# Designing an antibody Fv against an antibiotic biosynthesis monooxygenase

The target is an antibiotic biosynthesis monooxygenase from Pseudomonadota.

Target sequence: MYAVTVLFDIRPEYESNFEARVVRQAAESLDLEPGCRVFDVCRDEDQRNRFFLYEIYDDDDAFRAHLESNHFQAFDDDIRAWVLKKKVWTYRRLRPLG

Starting Fv: VH: QVQLVQSGAEVKKPGASVKVSCKASGYDVTNANFHWVRQAPGQGLEWMGETLPPYIEPTYNEKFKGKATMTRDTSTSTAYMELSSLRSEDTAVYYCTIELKMQDRLQYWGQGTLVTVSS VL: DIVMTQTPLSLSVTPGQPASISCRSSQSLLSFDGDYELEWYLQKPGQSPKLLIYKASNRSSGVPDRFSGSGSGTGFTLKISRVEAEDVGVYYCFQSVQYPYTFGGGTKLEIK

Backbone model:
């Protein structure tokens, strides 16, 4: 499976807006994308403007389908002005298998 | 280690477009970020934007949004930057530089591509 | 946008003497992991930029010990303990703590 990690630094004045919006995006991806298996949203308890996303897709084509979806593009547009910095890394998930 | 080789110098007329290539070798750059940096003649360095891992929309410095289009081809380990509607002010050396996964720094630089826009 | 201000704009140094270059940012460069996202680059005449220092104080691989970086918050310094002829060029500071990433205006170092 294809793992994706995302780190967001968010403008402090939009922390709560981003939390609500990204939690909604996580639910939409899990509900609407057959190839999205995991979409965990974490918020740093000390630096509250920092969010970590852990996403699992069937493969890189499923991740591409996620990025091309209308619901993701709406999310991306909504949050763009709130983002100070974004980092994305991809991995092959070795465990668990299956 | 990582080597970045850019396409050759270009001379263009105002209104034309140019596409600069940057081919990486010596390392798997699938998870790397390609950054583009401009240097006008006799001037300093200016960050233009970055590509993220494949399929993800690039992040542009707002100054260059609409002027520059950044893409990449993972099968050839090549990044591209296209400049549209060229003007004489776009005359500059354009560098590609790469940030490796988890390293948060511009470690490796291409040789630069001079784009000259003159009538 | 974070403005990066370098001083001096240029300096001439006798070989073997120290040099010091200052960079100030309009906001803190502290990242969420406790590091300063401040880098120093050298562009020698006719060459591409080369990374010297990352995270304010870490020397990049192959950079001589005579180069050192320091600073915190909004104020950073690059020091060269003994300038050599090969150190000629333009030095740039750079922040990557938030978009858009920005360079300082550069400091030209020449040999006297």
């Amino acid at each position: 499976m294809y793992a994706v990690t995302v780190l967001f630094d968010i403008r402090p004045e939009y922390e709560s807006n981003f939390e609500a919006r990204v939690v909604r995006q996580a639910a939409e991806s899990l509900d609407l994308e057959p190839g999205c298996r995991v979409f965990d949203v974490c918020r740093d308890e000390d630096q509250r403007n920092r969010f970590f996303l852990y996403e699992i897709y069937d493969d890189d084509d499923a991740f591409r389908a996620h990025l091309e979806s209308n619901h993701f593009q709406a999310f991306d547009d909504d949050i763009r002005a709130w983002v100070l910095k974004k980092k994305v890394w991809t991995y092959r998930r070795l465990r668990p298998l299956g | 280690q990582v080597q970045l080789v850019q396409s050759g110098a270009e001379v263009k007329k105002p209104g034309a477009s140019v596409k600069v290539s940057c081919k990486a070798s010596g390392y798997d750059v699938t998870n790397a970020n390609f950054h583009w940096v401009r240097q006008a003649p006799g001037q300093g360095l200016e960050w233009m934007g970055e590509t993220l891992p494949p399929y993800i929309e690039p992040t542009y410095n707002e100054k260059f949004k609409g002027k520059a289009t950044m893409t990449r081809d993972t099968s050839t380990s090549t990044a591209y930057m296209e400049l549209s509607s060229l003007r004489s002010e776009d005359t500059a050396v354009y560098y590609c530089t790469i940030e490796l996964k988890m390293q948060d720094r511009l470690q490796y630089w291409g040789q630069g591509t001079l784009v000259t826009v003159s009538s | 946008d974070i403005v990066m201000t370098q001083t001096p704009l240029s300096l001439s140094v006798t070989p073997g003497q120290p040099a010091s270059i200052s960079c100030r940012s309009s906001q803190s460069l502290l990242s969420f992991d406790g590091d300063y996202e401040l880098e120093w680059y050298l562009q020698k005449p006719g060459q591409s930029p080369k990374l010297l220092i990352y995270k304010a104080s870490n020397r990049s691989s192959g950079v001589p010990d005579r180069f050192s970086g320091s600073g915190s918050g909004t104020g950073f310094t690059l020091k060269i303990s003994r300038v050599e002829a090969e150190d000629v060029g333009v030095y740039y500071c750079f922040q990557s703590v938030q978009y858009p990433y920005t360079f300082g205006g550069g400091t030209k170092l020449e040999i006297k």

The site centers on a strand running from L84 to Y91, flanked by helical residues such as F63 and L67 and by a patch around D9, Q47 and R50. Binder residues carry VH or VL and are numbered sequentially along each chain, not by an antibody scheme. Unprefixed residues belong to the target.

All structures and outcomes here come from computation, not measurement. Each variant is built on, and compared with, the current lead, initially the starting Fv.

## VH D104H and VL Y99G

VH D104 forms a salt bridge with K87. VL Y99 packs against L84 and K85 and hydrogen-bonds to the backbones of L84 and K86. The variant is flagged as probably much looser than the current lead.

VH H104 makes no stable contact, and VL G99 keeps only the backbone bond to L84. VH E50 picks up K87, apparently without making up for the losses.

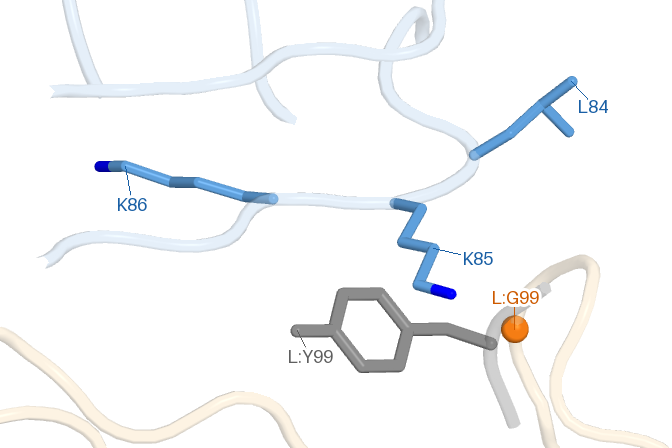
VL Y99G beside L84, K85 and K86, with the old side chain gray, the new one orange and target residues blue. Each close-up shows one of several predicted models, with close polar atoms joined by dashes; the text follows the consensus of the predictions, so the two can differ.

## VH P53G and VL S31R

VH P53 rests on V88, while VL S31 grazes Q47. The predicted binding call is no change, and the lead stays.

VH G53 loses its contact and VL R31 sits near the like-charged K85. New packing of VH N33 on W89 may offset these costs.

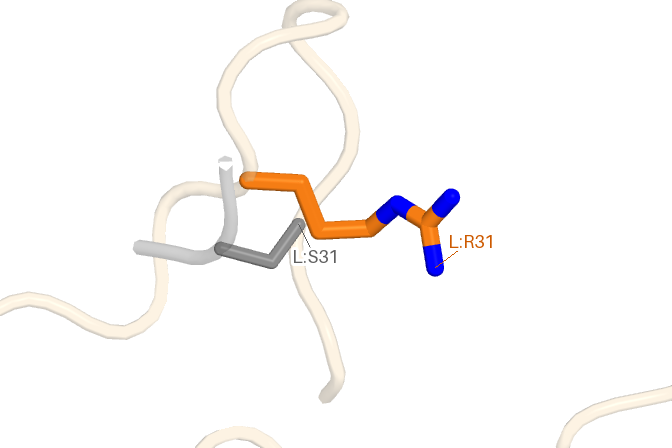
VL S31R, with no target residue near enough to draw.

## VL S96N/Y99R

VL S96 hydrogen-bonds through its backbone to K85, and VL Y99 lies along L84–K86. The modelled effect on binding is strongly detrimental.

VL N96 preserves its bond, but VL R99 retains only the L84 backbone bond. Lost ring packing is a likely cause, and arginine is a poor match for this lysine-rich strand.

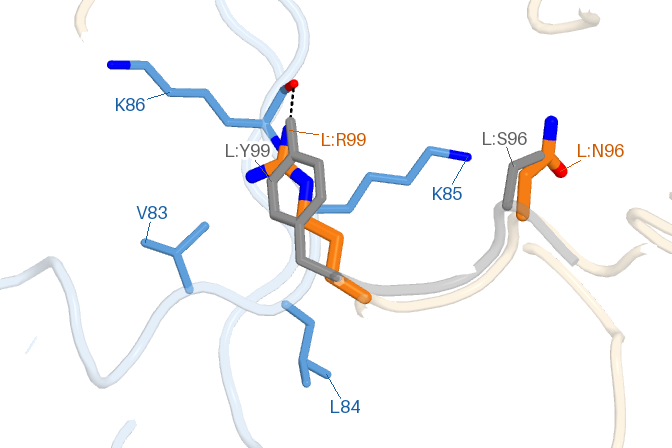
VL S96N/Y99R with V83, L84, K85 and K86.

## VL S31Y/Y99M

VL S31 only brushes Q47, whereas VL Y99 grips L84–K86. The pair is expected to weaken binding.

VL Y31 gains packing on R50 and K85, which may soften the loss. VL M99 holds only the L84 backbone bond, suggesting that a flexible hydrophobic chain cannot stand in for the ring.

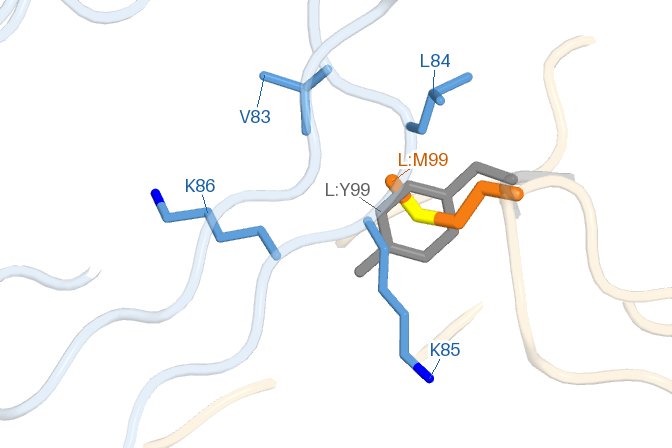
VL Y99M with V83, L84, K85 and K86.

## VH I56Y and VL F32L

VH I56 packs against F63, L67 and V88. VL F32 covers D9, Q47 and R50, with a backbone bond to Q47. This variant is flagged as probably tighter and becomes the current lead.

VH Y56 adds K86 to its contacts, and VL L32 keeps the packing without the bond. VH P54 gains F63 and T90, although VH P53 leaves V88 and VH K101 loses a bond to T90. Broader packing by CDR-H2 may explain the gain, but neither mutation is tested alone.

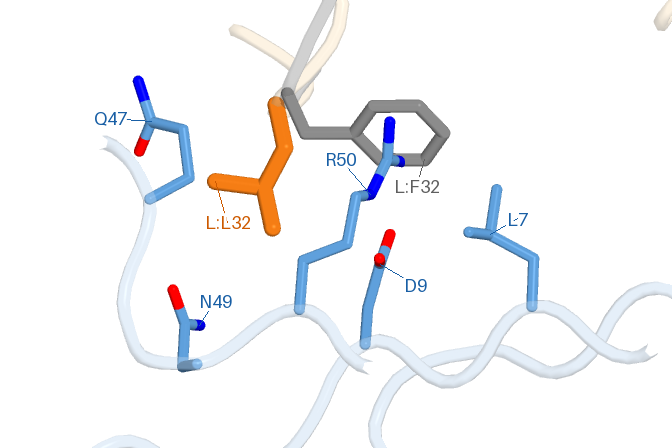
VL F32L with L7, D9, Q47, N49 and R50.

## VH K101V and VL Y99D

VH K101 lies against W89 and Y91, and VL Y99 against L84 and K85. The predicted call is a large loss.

VH V101 hardly reaches W89, VL D99 keeps only its backbone bond, and VH L52 and VH P54 lose packing. Both new side chains seem too short, even though aspartate complements the nearby lysines in charge.

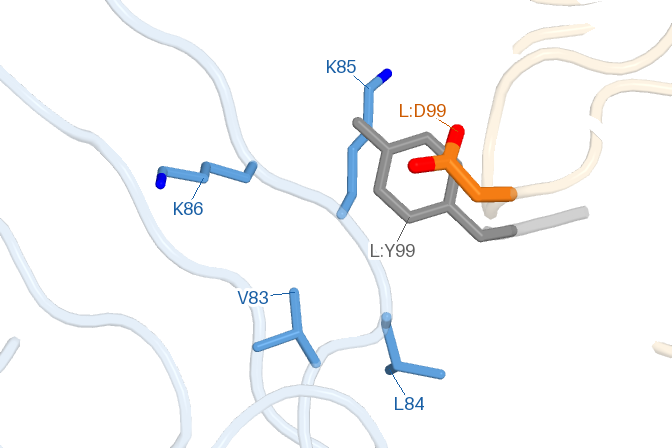
VL Y99D with V83, L84, K85 and K86.

## VH P54L and VL Y99H

VH P54 contacts F63 and T90, while VL Y99 packs on L84 and K85 and bonds to the K86 backbone. The computed effect is strongly unfavorable.

VH L54 merely skims Y2, F63 and L67. VL H99 is aromatic yet keeps only the L84 backbone bond, so tyrosine's size and hydroxyl may both matter.

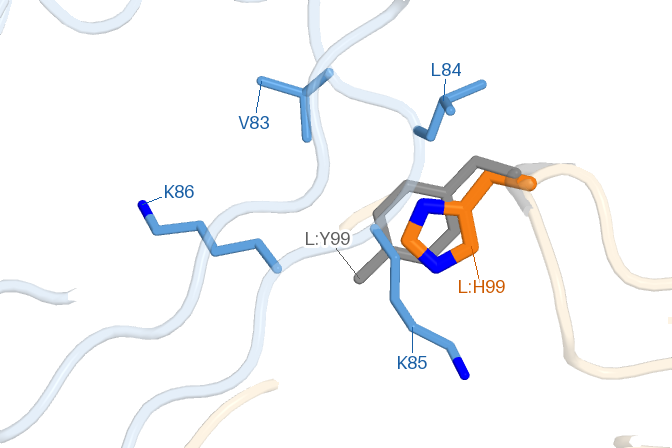
VL Y99H with V83, L84, K85 and K86.

## VH Y55I and VL S96P

In the current lead, VH Y55 hydrogen-bonds to D60 and packs on R64, and VL S96 bonds to K85. Binding is expected to weaken.

VH I55 packs on F63 and L67 instead, while VL P96 retains the backbone bond. Giving up tyrosine's polar contact is a plausible cost, though proline could also strain CDR-L3.

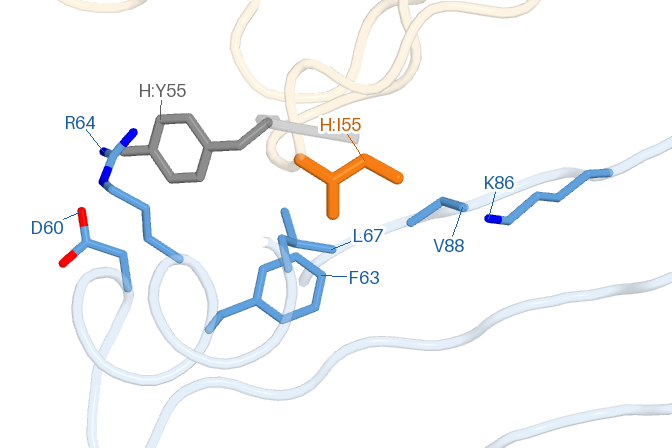
VH Y55I with D60, F63, R64, L67, K86 and V88.

## VH L52Q/E57P

VH L52 leans on K86, and VH E57 sits near the like-charged D76. The variant is flagged as probably tighter and is carried forward as the lead.

VH Q52 hydrogen-bonds to the backbones of K86 and V88 and packs on V88. VH P57 packs on F72, and VH K101 regains its T90 bond. The pair plausibly helps by satisfying exposed strand backbone while replacing repulsion with nonpolar contact.

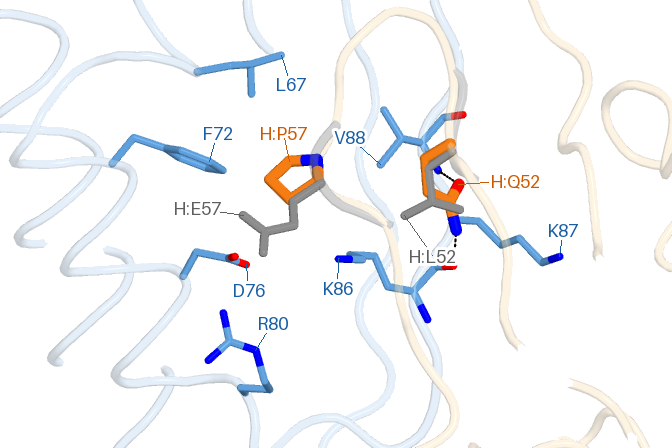
VH L52Q/E57P with L67, F72, D76, R80, K86, K87 and V88.

## VH P57K/L100P

VH P57 rests on F72, and VH L100 lightly touches W89. The predicted call is a large loss.

VH K57 trades F72 for proximity to the positive R80. VH P100 has no stable contact, and VH N31 loses its hold on T90. Charge repulsion, a distorted CDR-H3 or both could be responsible.

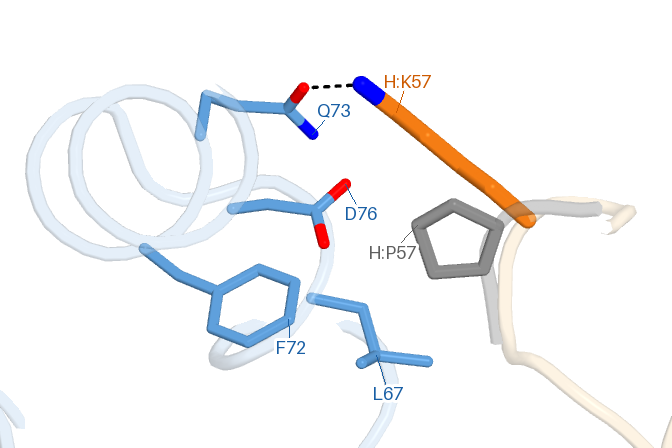
VH P57K with L67, F72, Q73 and D76.

## VH Y56G and VL S96R

VH Y56 now packs on L67, F72, K86 and V88, and VL S96 bonds to K85. The modelled effect is neutral, so the lead is unchanged.

VH G56 loses all that packing. VL R96 keeps the backbone bond but approaches the like-charged K87, and VH Y55 bonds to D60. These contacts do not explain the tolerance, which cautions against treating VH Y56 as essential.

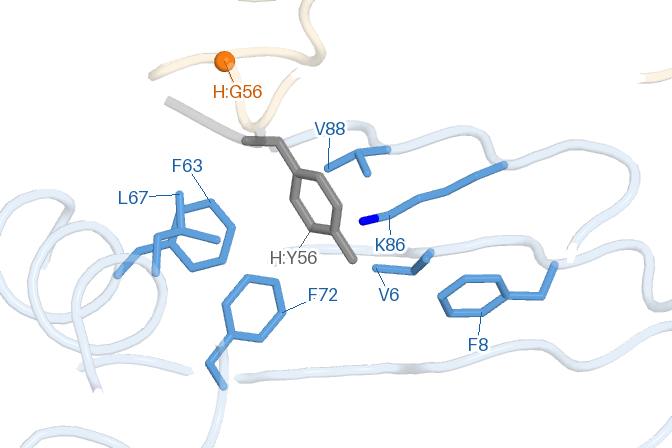
VH Y56G with V6, F8, F63, L67, F72, K86 and V88.

## VH P57S and VL Q98Y

VH P57 packs on F72, and VL Q98 on L84. Binding is expected to weaken greatly.

VL Y98 still contacts L84, but VH S57 only grazes D76. VH Y56 also leaves F72, VH N31 loses packing on T90, and VL Y99 leaves V83. Proline may both cover F72 and hold the loop in shape, though the VL mutation could share the blame.

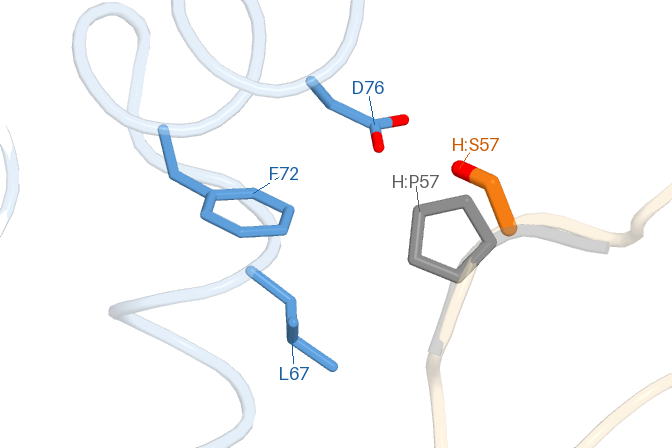
VH P57S with L67, F72 and D76.

## VL L32I/V97S

VL L32 packs on D9, Q47, N49 and R50, while VL V97 brushes L84 and K85. The variant is flagged as probably looser.

VL I32 misses N49, VL S97 brushes only K85, and VL Y99 loses V83. These small packing losses may add up.

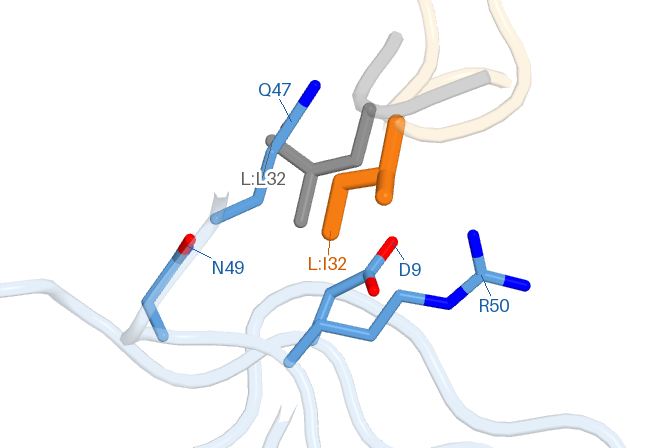
VL L32I with D9, Q47, N49 and R50.

## VH D104K and VL L32Q

VH D104 pairs with K87, and VL L32 covers D9, Q47, N49 and R50. The predicted call is a loss.

VH K104 makes no stable contact, and VH E50 takes over K87. VL Q32 hydrogen-bonds to Q47, N49 and R50 but leaves D9. The new bonds apparently cannot repay the charge reversal or the lost packing.

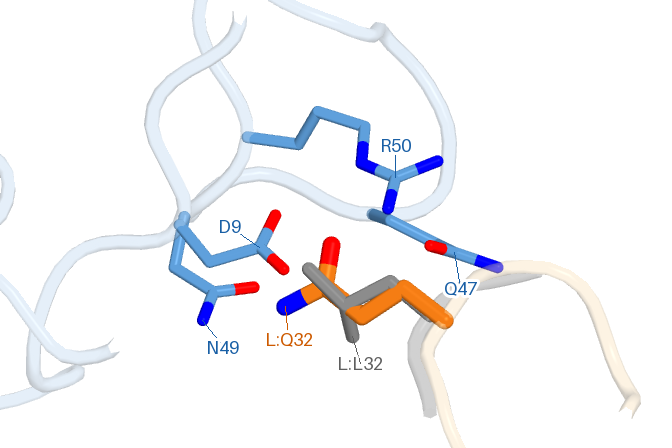
VL L32Q with D9, Q47, N49 and R50.

## VH N33A/P53L

VH N33 grazes K87 and W89, and VH P53 now packs on W89. The computed effect is favorable, making this the current lead.

VH L53 spans F63, V88, W89 and T90. VH A33 has no stable contact, and VH Q52 loses its V88 packing. Leucine probably fills the hydrophobic space between helix and strand, with alanine perhaps making room.

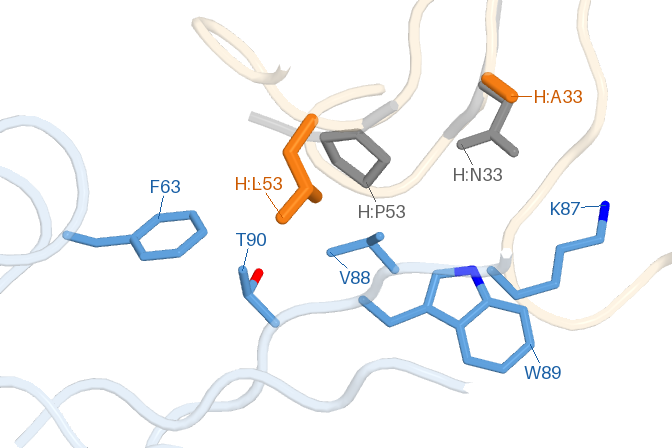
VH N33A/P53L with F63, K87, V88, W89 and T90.

## VH Y56R/K101R

VH Y56 packs on F63, L67, K86 and V88. VH K101 packs on W89 and Y91 and bonds to the T90 backbone. The pair is expected to weaken binding.

VH R56 keeps L67 and V88 but brings positive charge near K86. VH R101 makes only a backbone bond to W89, and the VH E99 salt bridge to K87 disappears. Since glycine is tolerated at VH 56, added charge or a rearranged CDR-H3 is a likelier cause than the missing ring.

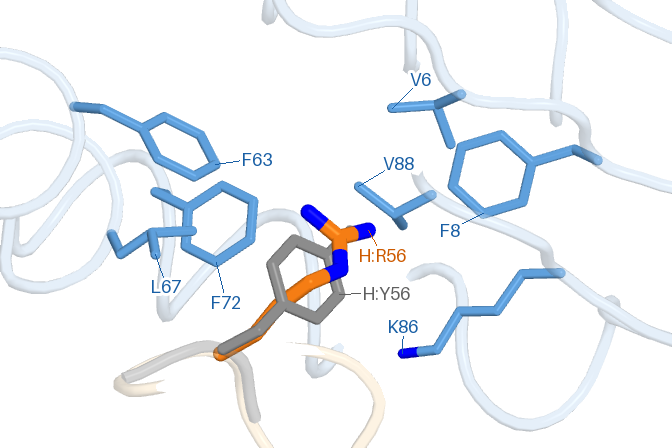
VH Y56R with V6, F8, F63, L67, F72, K86 and V88.

## Final design

The best design carries VH N33A/L52Q/P53L/I56Y/E57P and VL F32L. It is predicted to bind far better than the starting Fv, with a confidently modelled interface.

Final Fv: VH: QVQLVQSGAEVKKPGASVKVSCKASGYDVTNAAFHWVRQAPGQGLEWMGETQLPYYPPTYNEKFKGKATMTRDTSTSTAYMELSSLRSEDTAVYYCTIELKMQDRLQYWGQGTLVTVSS VL: DIVMTQTPLSLSVTPGQPASISCRSSQSLLSLDGDYELEWYLQKPGQSPKLLIYKASNRSSGVPDRFSGSGSGTGFTLKISRVEAEDVGVYYCFQSVQYPYTFGGGTKLEIK

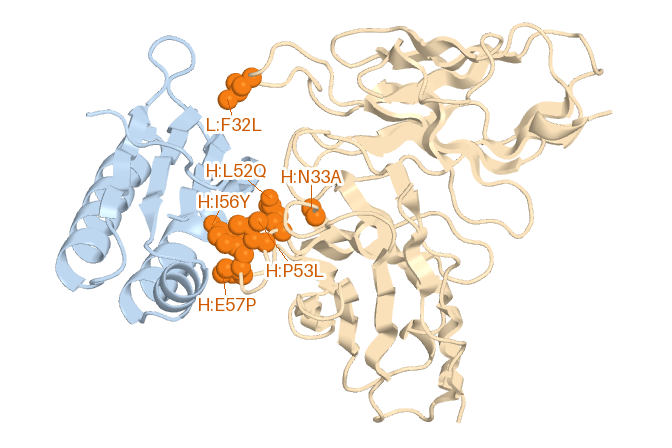
The final complex, with the target pale blue, the binder pale orange and side chains that differ from the start as orange spheres.

## What this target wants

The predictions favor a binder that follows the L84–Y91 strand with hydrogen bonds to its backbone, notably from VL Y99, VH Q52, VH N31 and VH K101. Tyrosine at VL 99 has the most consistent support: every variant replacing it fares worse, although each carries a second mutation.

They also favor nonpolar packing between strand and helices, with leucine at VH 53 and proline at VH 57. Tyrosine suits VH 56 but appears dispensable. VH Y55 covers R64, the long chain of VH K101 lies on W89 and Y91, and leucine at VL 32 fits the patch around R50.

Acidic VH E99, VH D104 and VL D33 complement K87, K85 and R50. The models argue against removing the acid at VH 104, putting either charge at VH 57, or trading snug packing for polar contacts. New positive charge near the lysine-rich strand appears in no improved variant.